Interviewer: The target is a DUF4406 domain-containing protein from Bacillota: MKVYLAGKITGDPNYREKFAAAVKKLEERAGVTVISPAVTPEGLKKADYMRICFAMLESADAAVFLPDWEDSPGAQLEKHWCEYVGKKMVFLMEGAE

The starting binder is an antibody Fv, numbered sequentially along each chain: VH: EVQLVQSGAEVKKPGSSVKVSCKASGYTFTDYAMHWVRQAPGQGLEWIGEILPFFEIYKYNQKFKDRATLTVDKSTSTAYMELSSLRSEDTAVYYCARLLVKYGYHVLDVWGQGTLVTVSS VL: DIQMTQSPSSVSASVGDRVTITCKASQSVGGRLAWYQQKPGKSPKLLIYKGNNRASGVPSRFSDSGSGTDFTLTISSLQPEDFATYFCQQSRHPPFTFGGGTKVEIK

In silico complex, binder last:
């Protein structure tokens, strides 16, 4: 099963650690592979970044939203897309074990 | 129709455990988080924790971390809350409630009927 | 933990009165606040959440306002069926704490 992570990257100096922690937690589940936008190069234009992230999102079976997704315009677009196309969404809480 | 139907009332002795069930129907069980909330007689509402059935990821209120266990059975669409080392102050009505996430709002849109747990010697 | 301070703890009012209930958070919860109604012997029910988003079947006499730390539930014209206890809940930071409740009694 493939899952895409949606959450705040722009304006979060610790986004790599945040996304890596979420990847570790989700991949503890057998048969889960995480597609993370945190591997995308820095310095891309917003439109190029969104094209790449939408391709990642569409490659996944479900989207997993980090607790800060509401603070990210990109993650908000991804949520709206998931609603429109009926892609499964899961919302993580802060400090989930 | 979305429904959460809880197990019946229980009377327990101090030091024992209780396991309350919450059977969901009318929606896809794995699409929504389940919350547990309790209410002591004549008191307010206290959040116990959340479980995400799809990944079986949980968060407990730190007050209950060592005594509460949230589980699910996906095949029967049933959530469970177990509370151990019961004390008289654990006497309360225990509710399950479904979390709806909509436009950034997190609301408990459907509640179970409640399960009274009485702890007495 | 975010403390939710709800006031008043009770109110006695007549049918047709305007009733205002406040909820204050010890730190910002943004817009992550919802209101629940509980009638005696019943489960809580979702009433309204930030932005006047009323649950199904909730009449328009119920409205909400505020953001950040200060939130208000208003019943514009109290009806006999509004006799209940009302709770706020924040969902920004776990534990997702509730206010202490406000009991609305009809004179």
């Amino acid at each position: 099963m493939k899952v895409y992570l949606a959450g705040k990257i722009t304006g979060d100096p610790n986004y790599r650690e945040k996304f890596a922690a979420a990847v570790k937690k989700l991949e503890e589940r057998a048969g889960v592979t995480v597609i993370s936008p945190a591997v995308t190069p820095e310095g891309l234009k917003k439109a190029d970044y969104m094209r790449i992230c939408f391709a990642m999102l569409e490659s996944a079976d479900a989207a997993v939203f980090l607790p800060d997704w509401e603070d990210s315009p990109g993650a908000q677009l991804e949520k709206h897309w998931c609603e429109y196309v009926g892609k499964k969404m899961v919302f993580l809480m802060e400090g989930a074990e | 129709e979305v429904q959460l139907v809880q197990s019946g009332a229980e009377v327990k002795k101090p030091g024992s455990s209780v396991k309350v069930s919450c059977k969901a129907s009318g929606y896809t069980f794995t699409d929504y988080a389940m919350h547990w909330v309790r209410q002591a007689p004549g008191q307010g509402l206290e959040w116990i924790g959340e479980i995400l059935p799809f990944f079986e990821i949980y968060k407990y209120n730190q007050k209950f971390k060592d005594r509460a266990t949230l589980t699910v059975d996906k095949s029967t669409s049933t959530a469970y809350m177990e509370l151990s080392s019961l004390r008289s102050e654990d006497t309360a009505v225990y509710y399950c409630a479904r979390l709806l996430v909509k436009y950034g709002y997190h609301v408990l849109d459907v509640w179970g009927q409640g399960t009274l747990v009485t702890v007495s010697s | 933990d975010i403390q939710m301070t709800q006031s008043p703890s009770s109110v006695s009012a007549s049918v047709g009165d305007r009733v205002t209930i406040t909820c204050k958070a010890s730190q910002s919860v943004g817009g992550r606040l919802a209101w629940y109604q509980q009638k005696p012997g019943k489960s809580p029910k979702l009433l309204i959440y930030k932005g006047n988003n009323r649950a199904s079947g909730v009449p328009s006499r119920f409205s909400d306002s505020g953001s950040g730390t200060d939130f208000t539930l208003t019943i514009s014209s109290l009806q006999p069926e509004d006799f209940a206890t009302y709770f706020c809940q924040q969902s920004r930071h776990p534990p997702f704490t509730f206010g202490g409740g406000t009991k609305v009694e009809i004179k």

Where do they meet?

Designer: Heavy CDR-H2 lies against a hydrophobic patch that includes target Met1, Val3, Leu26, Val64 and Val90. Both binder chains touch the target's tail, Leu92 to Glu97, and salt bridges join heavy Asp31 to target Lys88 and light Arg32 to target Glu70. Every structure and outcome here is computed, with nothing measured at the bench.

Interviewer: What does heavy Thr30 to Leu do in CDR-H1?

Designer: It is predicted to be advantageous, and this variant becomes the working design, against which each step is judged until another replaces it. Threonine hydrogen-bonds to target Lys88, whereas leucine has no stable contact. Nearby packing shifts, with heavy Phe55 gaining target Val32 and heavy Leu52 losing target Leu92, but the contacts don't clearly explain the benefit.

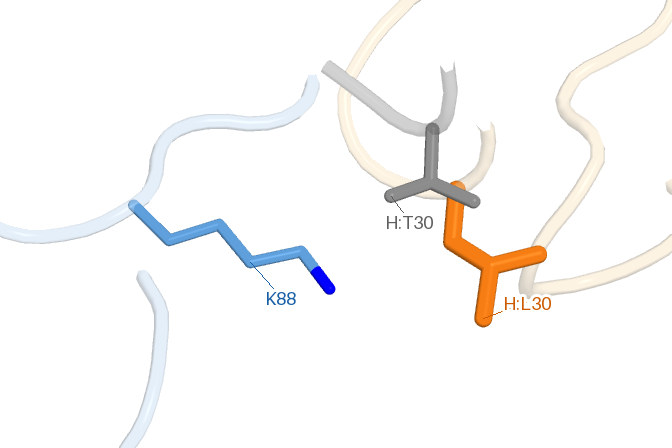
Heavy Thr30 to Leu beside target Lys88, with the old side chain gray, the new one orange and the target blue. In every panel, a dashed line is a polar contact in that particular model; the discussion ignores those that don't recur across predictions.

Interviewer: And heavy Ile57 to Val with heavy Tyr58 to Ala, in CDR-H2?

Designer: The pair is predicted to be severely damaging. Ile57 rests against target Lys25, Ala96 and Glu97, while Tyr58 touches that glutamate and pairs with its backbone. The variant can't be placed reliably. Two smaller side chains may leave the tail unsupported, though their effects can't be separated.

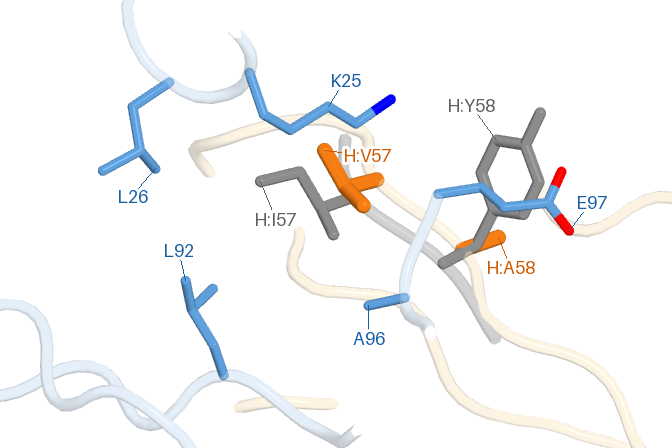
Heavy Ile57 to Val and Tyr58 to Ala, overlaid on the earlier pose near target Lys25, Ala96 and Glu97.

Interviewer: What about heavy Phe54 to Val?

Designer: That mutation is predicted to be very damaging. Phenylalanine covers target Met1 and Val32 and makes a backbone hydrogen bond with target Arg29. With valine, no convincing complex emerges. Its short side chain, branched close to the backbone, probably fits this patch poorly.

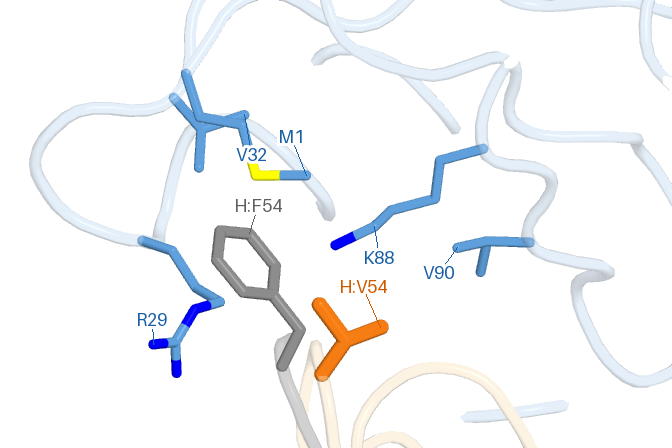
Heavy Phe54 to Val among target Met1, Arg29 and Val32.

Interviewer: Suppose heavy Glu50 to Asp comes with light Arg32 to Lys?

Designer: Together they are predicted to be highly damaging. Heavy Glu50 lies against target Met93, and light Arg32 pairs with target Glu70. Both charges survive, yet the binder's placement becomes uncertain, suggesting that reach or shape matters at one position or both.

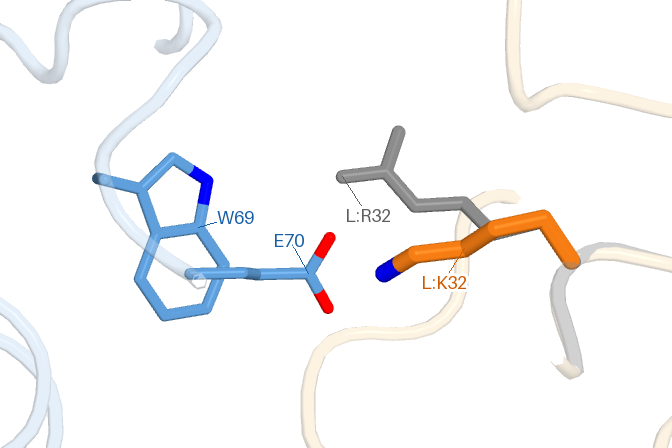
Light Arg32 to Lys, overlaid on the earlier pose beside target Trp69 and Glu70.

Interviewer: How do heavy Phe55 to Asn and heavy Gly104 to Asp fare?

Designer: This step is predicted to be severely damaging. Phe55 nestles among target Val3, Leu26, Val32, Val64 and Val90, while heavy Gly104, in CDR-H3, grazes target Trp69, Glu70 and Lys79. The new contacts can't be read with confidence. Polar asparagine may suit the hydrophobic patch badly, and aspartate could repel target Glu70.

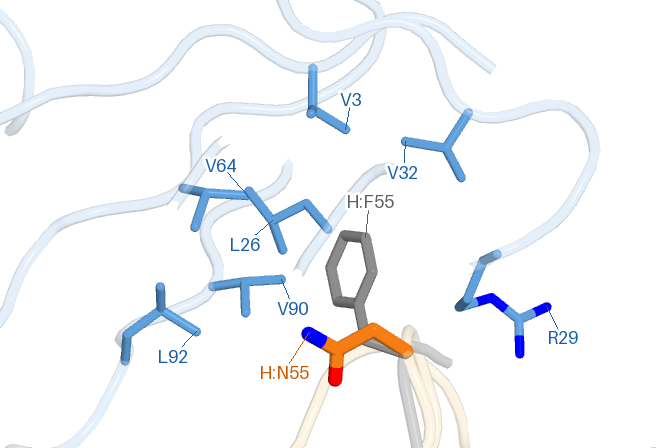
Heavy Phe55 to Asn, overlaid on the earlier pose among target Val3, Leu26, Val64 and Val90.

Interviewer: What follows from heavy Glu56 to Gly with heavy Tyr58 to Ala?

Designer: These are predicted to be very damaging. Glu56 only brushes target Glu97, which heavy Tyr58 holds by packing and a backbone bond. The variant has no dependable pose. Glycine might loosen the loop, and alanine removes the ring. Tyr58 to Ala now features in two setbacks, though never alone.

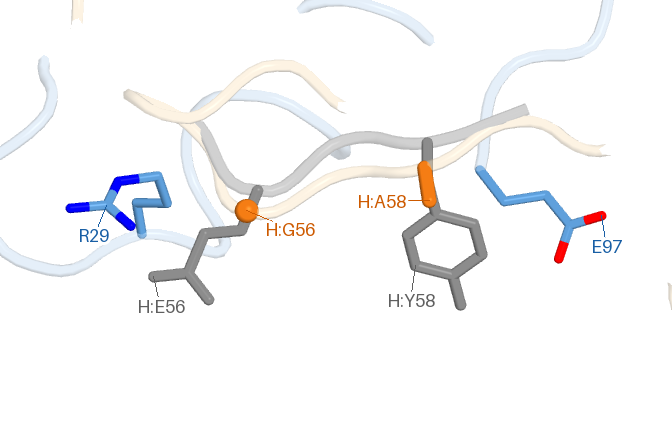
Heavy Glu56 to Gly and Tyr58 to Ala, overlaid on the earlier pose near target Arg29 and Glu97.

Interviewer: And heavy Lys102 to Gly, in CDR-H3?

Designer: It is predicted to be tolerated, with essentially no change, so it isn't kept. Lysine merely skims target Lys79, and glycine's contacts are also faint. Heavy Tyr103 gains packing against target Trp69 while light Arg92 loses a salt bridge to target Glu70, so gains and losses may cancel.

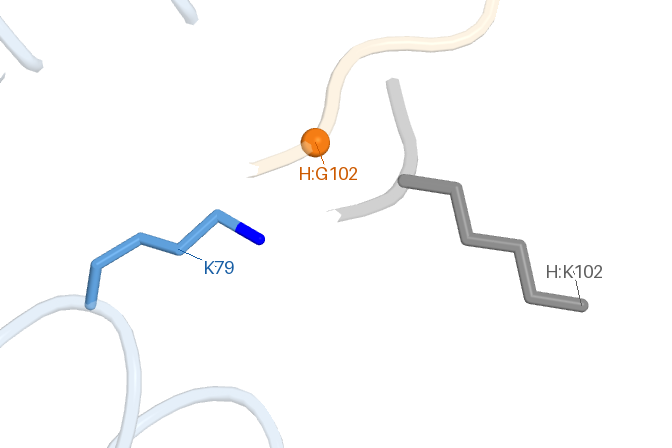
Heavy Lys102 to Gly beside target Lys79.

Interviewer: In CDR-L3, what does light Pro94 to Gln do?

Designer: Glutamine there is predicted to be highly damaging. Proline presses against target Met93, and without it the arrangement of the complex is unclear. Its ring plausibly both shapes the loop and offers a compact nonpolar surface, which a flexible, polar side chain would not.

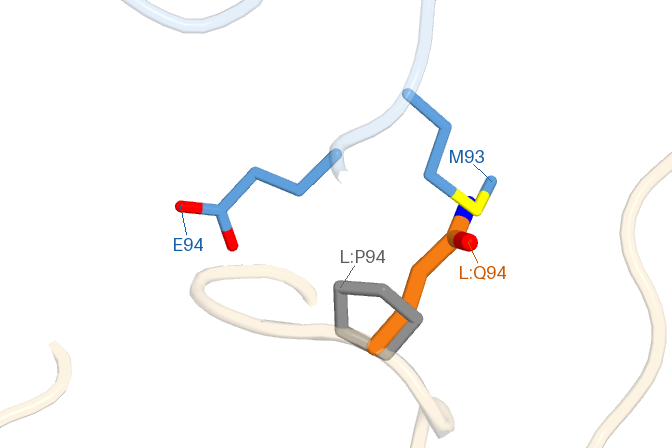
Light Pro94 to Gln, overlaid on the earlier pose beside target Met93 and Glu94.

Interviewer: What about heavy Phe54 to Leu?

Designer: This is predicted to be tolerated, about level with the working design, which keeps phenylalanine. Leucine still touches target Met1 but gives up target Val32 and the bond to target Arg29, while heavy Tyr103 picks up target His80. Set beside valine, this suggests that hydrophobic reach matters more than aromaticity.

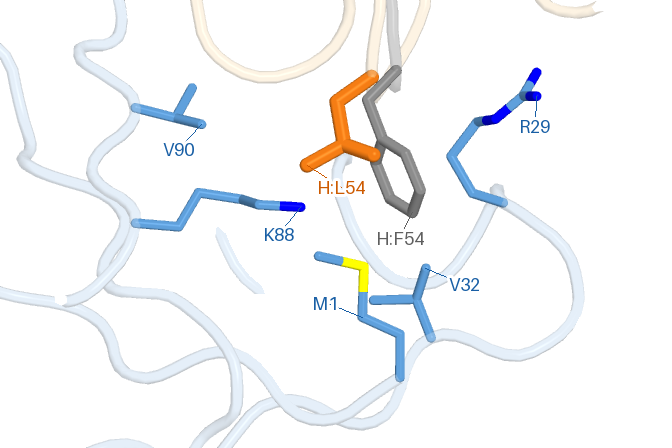
Heavy Phe54 to Leu among target Met1, Arg29 and Val32.

Interviewer: And heavy Leu52 to Phe with heavy Gly104 to Tyr?

Designer: The combination is predicted to be severely damaging. Leu52 sits against target Val90, and the glycine lies close to target Trp69, Glu70 and Lys79. No trustworthy pose remains. Either new ring could crowd its site.

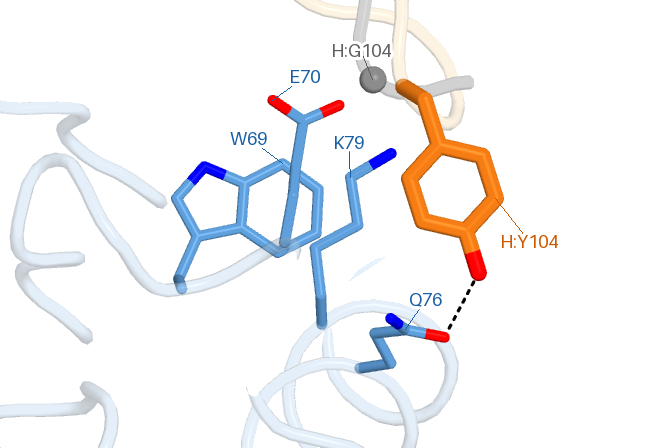
Heavy Gly104 to Tyr near target Trp69, Glu70, Gln76 and Lys79.

Interviewer: How about light Pro94 to Leu with light Phe96 to Lys?

Designer: That step is predicted to be very damaging. Both original residues cradle target Met93, and the variant can't be positioned with confidence. Leucine lacks proline's rigidity, and lysine would bring a charge beside the methionine. Either could be responsible.

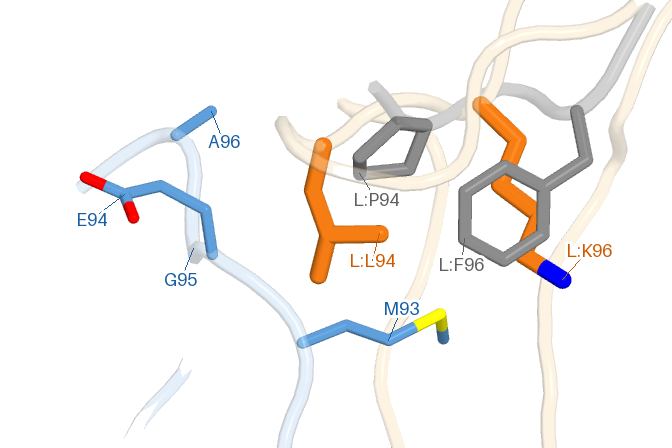
Light Pro94 to Leu and Phe96 to Lys near target Met93 and Glu94.

Interviewer: What happens with heavy His106 to Ile, in CDR-H3?

Designer: Isoleucine is predicted to be advantageous and joins the working design. Histidine leans on target Phe91, whereas isoleucine makes no lasting target contact, so the contacts leave this gain unexplained.

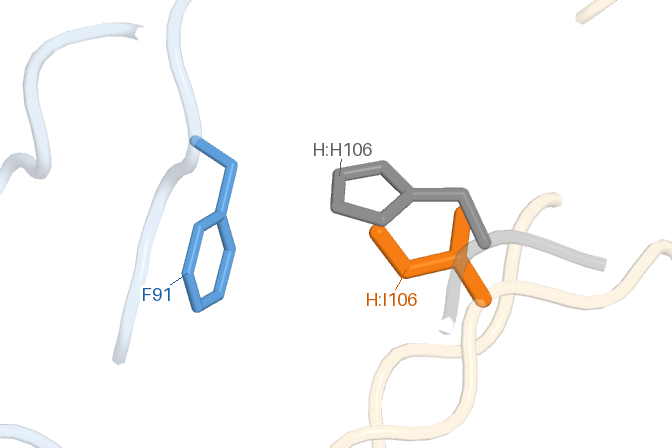
Heavy His106 to Ile beside target Phe91.

Interviewer: And heavy Lys102 to Gly with heavy Ile106 to Tyr?

Designer: The pair is predicted to be strongly advantageous, and both are carried forward. Tyrosine adds a hydrogen bond to target Trp69. Glycine swaps lysine's glancing contact with target Glu83 for faint ones around target Trp69, and heavy Leu52 gains packing on target Val90 and Leu92. Glycine's earlier neutrality points toward tyrosine, but the background differs, and the two may cooperate.

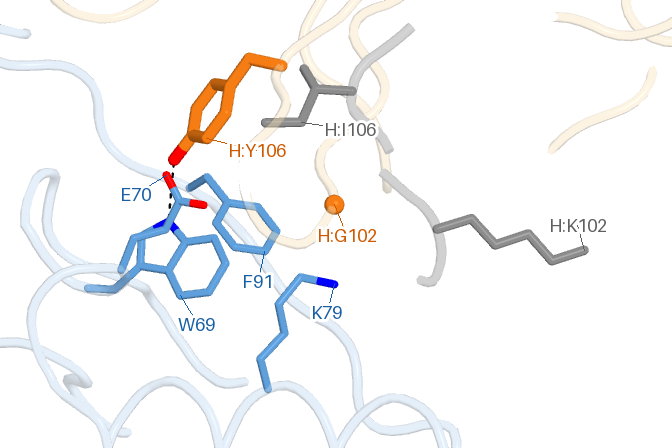
Heavy Lys102 to Gly and Ile106 to Tyr near target Trp69, Glu70, Lys79 and Phe91.

Interviewer: What of heavy Leu30 to Thr with heavy Leu52 to Ile?

Designer: They are predicted to be advantageous, and the working design takes both. Threonine restores a hydrogen bond to target Lys88, while isoleucine keeps leucine's partners, target Val90 and Leu92. Isoleucine may fit them more snugly, but neither mutation is isolated. Since leucine was earlier preferred at heavy position 30, the restored bond can't simply take the credit.

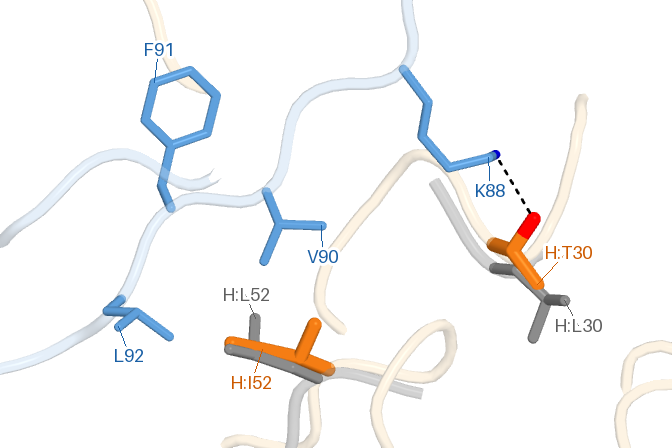
Heavy Leu30 to Thr and Leu52 to Ile near target Lys88, Val90 and Leu92.

Interviewer: Suppose heavy Gly102 to Leu accompanies heavy Gly104 to Asn?

Designer: This is predicted to be damaging. Leucine hardly reaches target Lys79. Asparagine replaces glycine's backbone bond to target Glu70 with another hydrogen bond and packs against target Trp69 and Glu70. However, heavy Tyr103 loses that tryptophan, and heavy Thr30 loses its bond to target Lys88. The added bulk may displace useful neighbors.

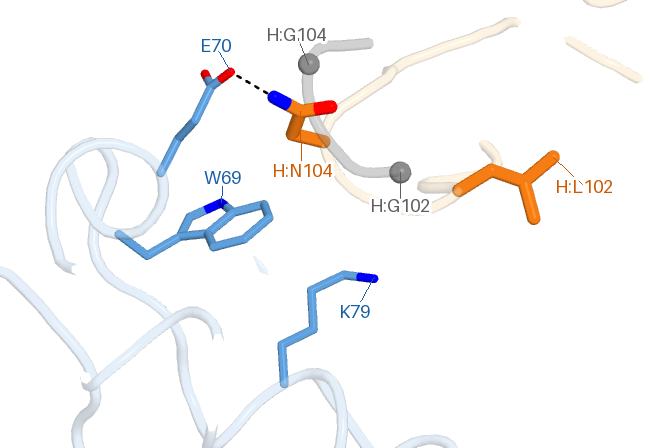
Heavy Gly102 to Leu and Gly104 to Asn near target Trp69, Glu70 and Lys79.

Interviewer: And heavy Ile57 to Met with heavy Tyr58 to Arg?

Designer: Together they are predicted to be tolerated, making little difference, so the working design stands. Methionine retains isoleucine's contacts with target Arg29, Leu92, Ala96 and Glu97 and adds target Lys25. Arginine loses tyrosine's packing but preserves the backbone pairing with target Glu97, so the ring seems dispensable in this setting.

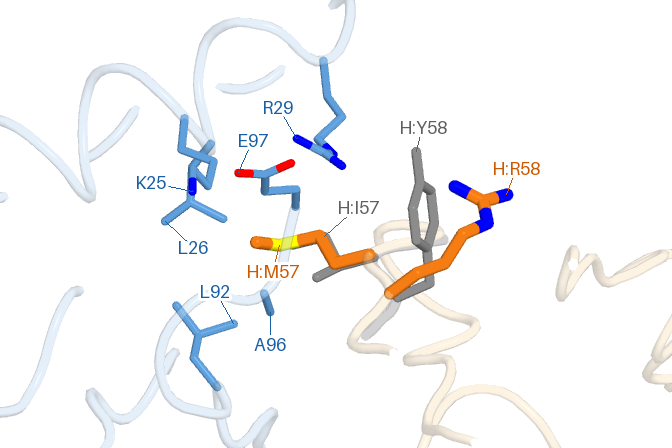
Heavy Ile57 to Met and Tyr58 to Arg near target Lys25, Arg29 and Glu97.

Interviewer: What about heavy Tyr58 to Asn with light Phe96 to Ser?

Designer: That combination is predicted to be highly damaging. Asparagine loses the backbone pairing and scarcely meets target Glu97, while serine gives up phenylalanine's contact with target Met93. Light His93 also loses its hydrogen bond to target Glu94. The tail appears to lose support from both chains.

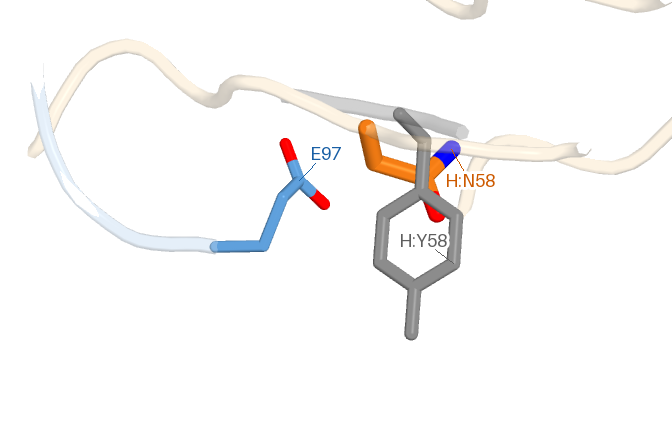
Heavy Tyr58 to Asn beside target Glu97.

Interviewer: Which design comes out best overall?

Designer: The one carrying heavy Leu52 to Ile, Lys102 to Gly and His106 to Tyr, with heavy Thr30 as it began. That set is predicted to be strongly advantageous over the start, with a confidently modelled interface: VH: EVQLVQSGAEVKKPGSSVKVSCKASGYTFTDYAMHWVRQAPGQGLEWIGEIIPFFEIYKYNQKFKDRATLTVDKSTSTAYMELSSLRSEDTAVYYCARLLVGYGYYVLDVWGQGTLVTVSS VL: DIQMTQSPSSVSASVGDRVTITCKASQSVGGRLAWYQQKPGKSPKLLIYKGNNRASGVPSRFSDSGSGTDFTLTISSLQPEDFATYFCQQSRHPPFTFGGGTKVEIK

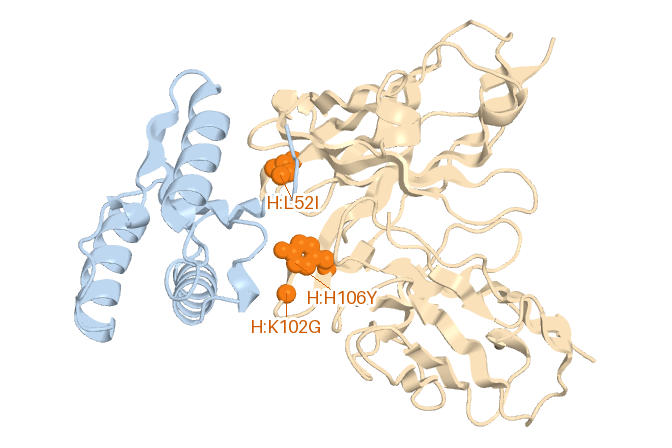
The whole final complex, with the target pale blue, the binder pale orange and side chains that differ from the start as orange spheres.

Interviewer: So what does this target want from a binder?

Designer: The predictions favor a hydrophobic heavy CDR-H2 against the patch around target Val90: isoleucine at heavy 52, phenylalanine or leucine at 54, and phenylalanine at 55. Along the target's tail, they favor heavy Ile57 with Tyr58, or Met57 with Arg58, keeping the backbone pairing to target Glu97, while heavy Glu50 and light Pro94 and Phe96 enclose target Met93. Near target Trp69 and Glu70, they favor glycines at heavy 102 and 104, a hydrogen-bonding tyrosine at heavy 106, and light Arg32's salt bridge.

They argue against valine at heavy 54 and glutamine at light 94. Less certainly, because those mutations come in pairs, they discourage bulk or charge at heavy 104, small residues at heavy 58, and polar replacements for heavy Phe55 or light Phe96.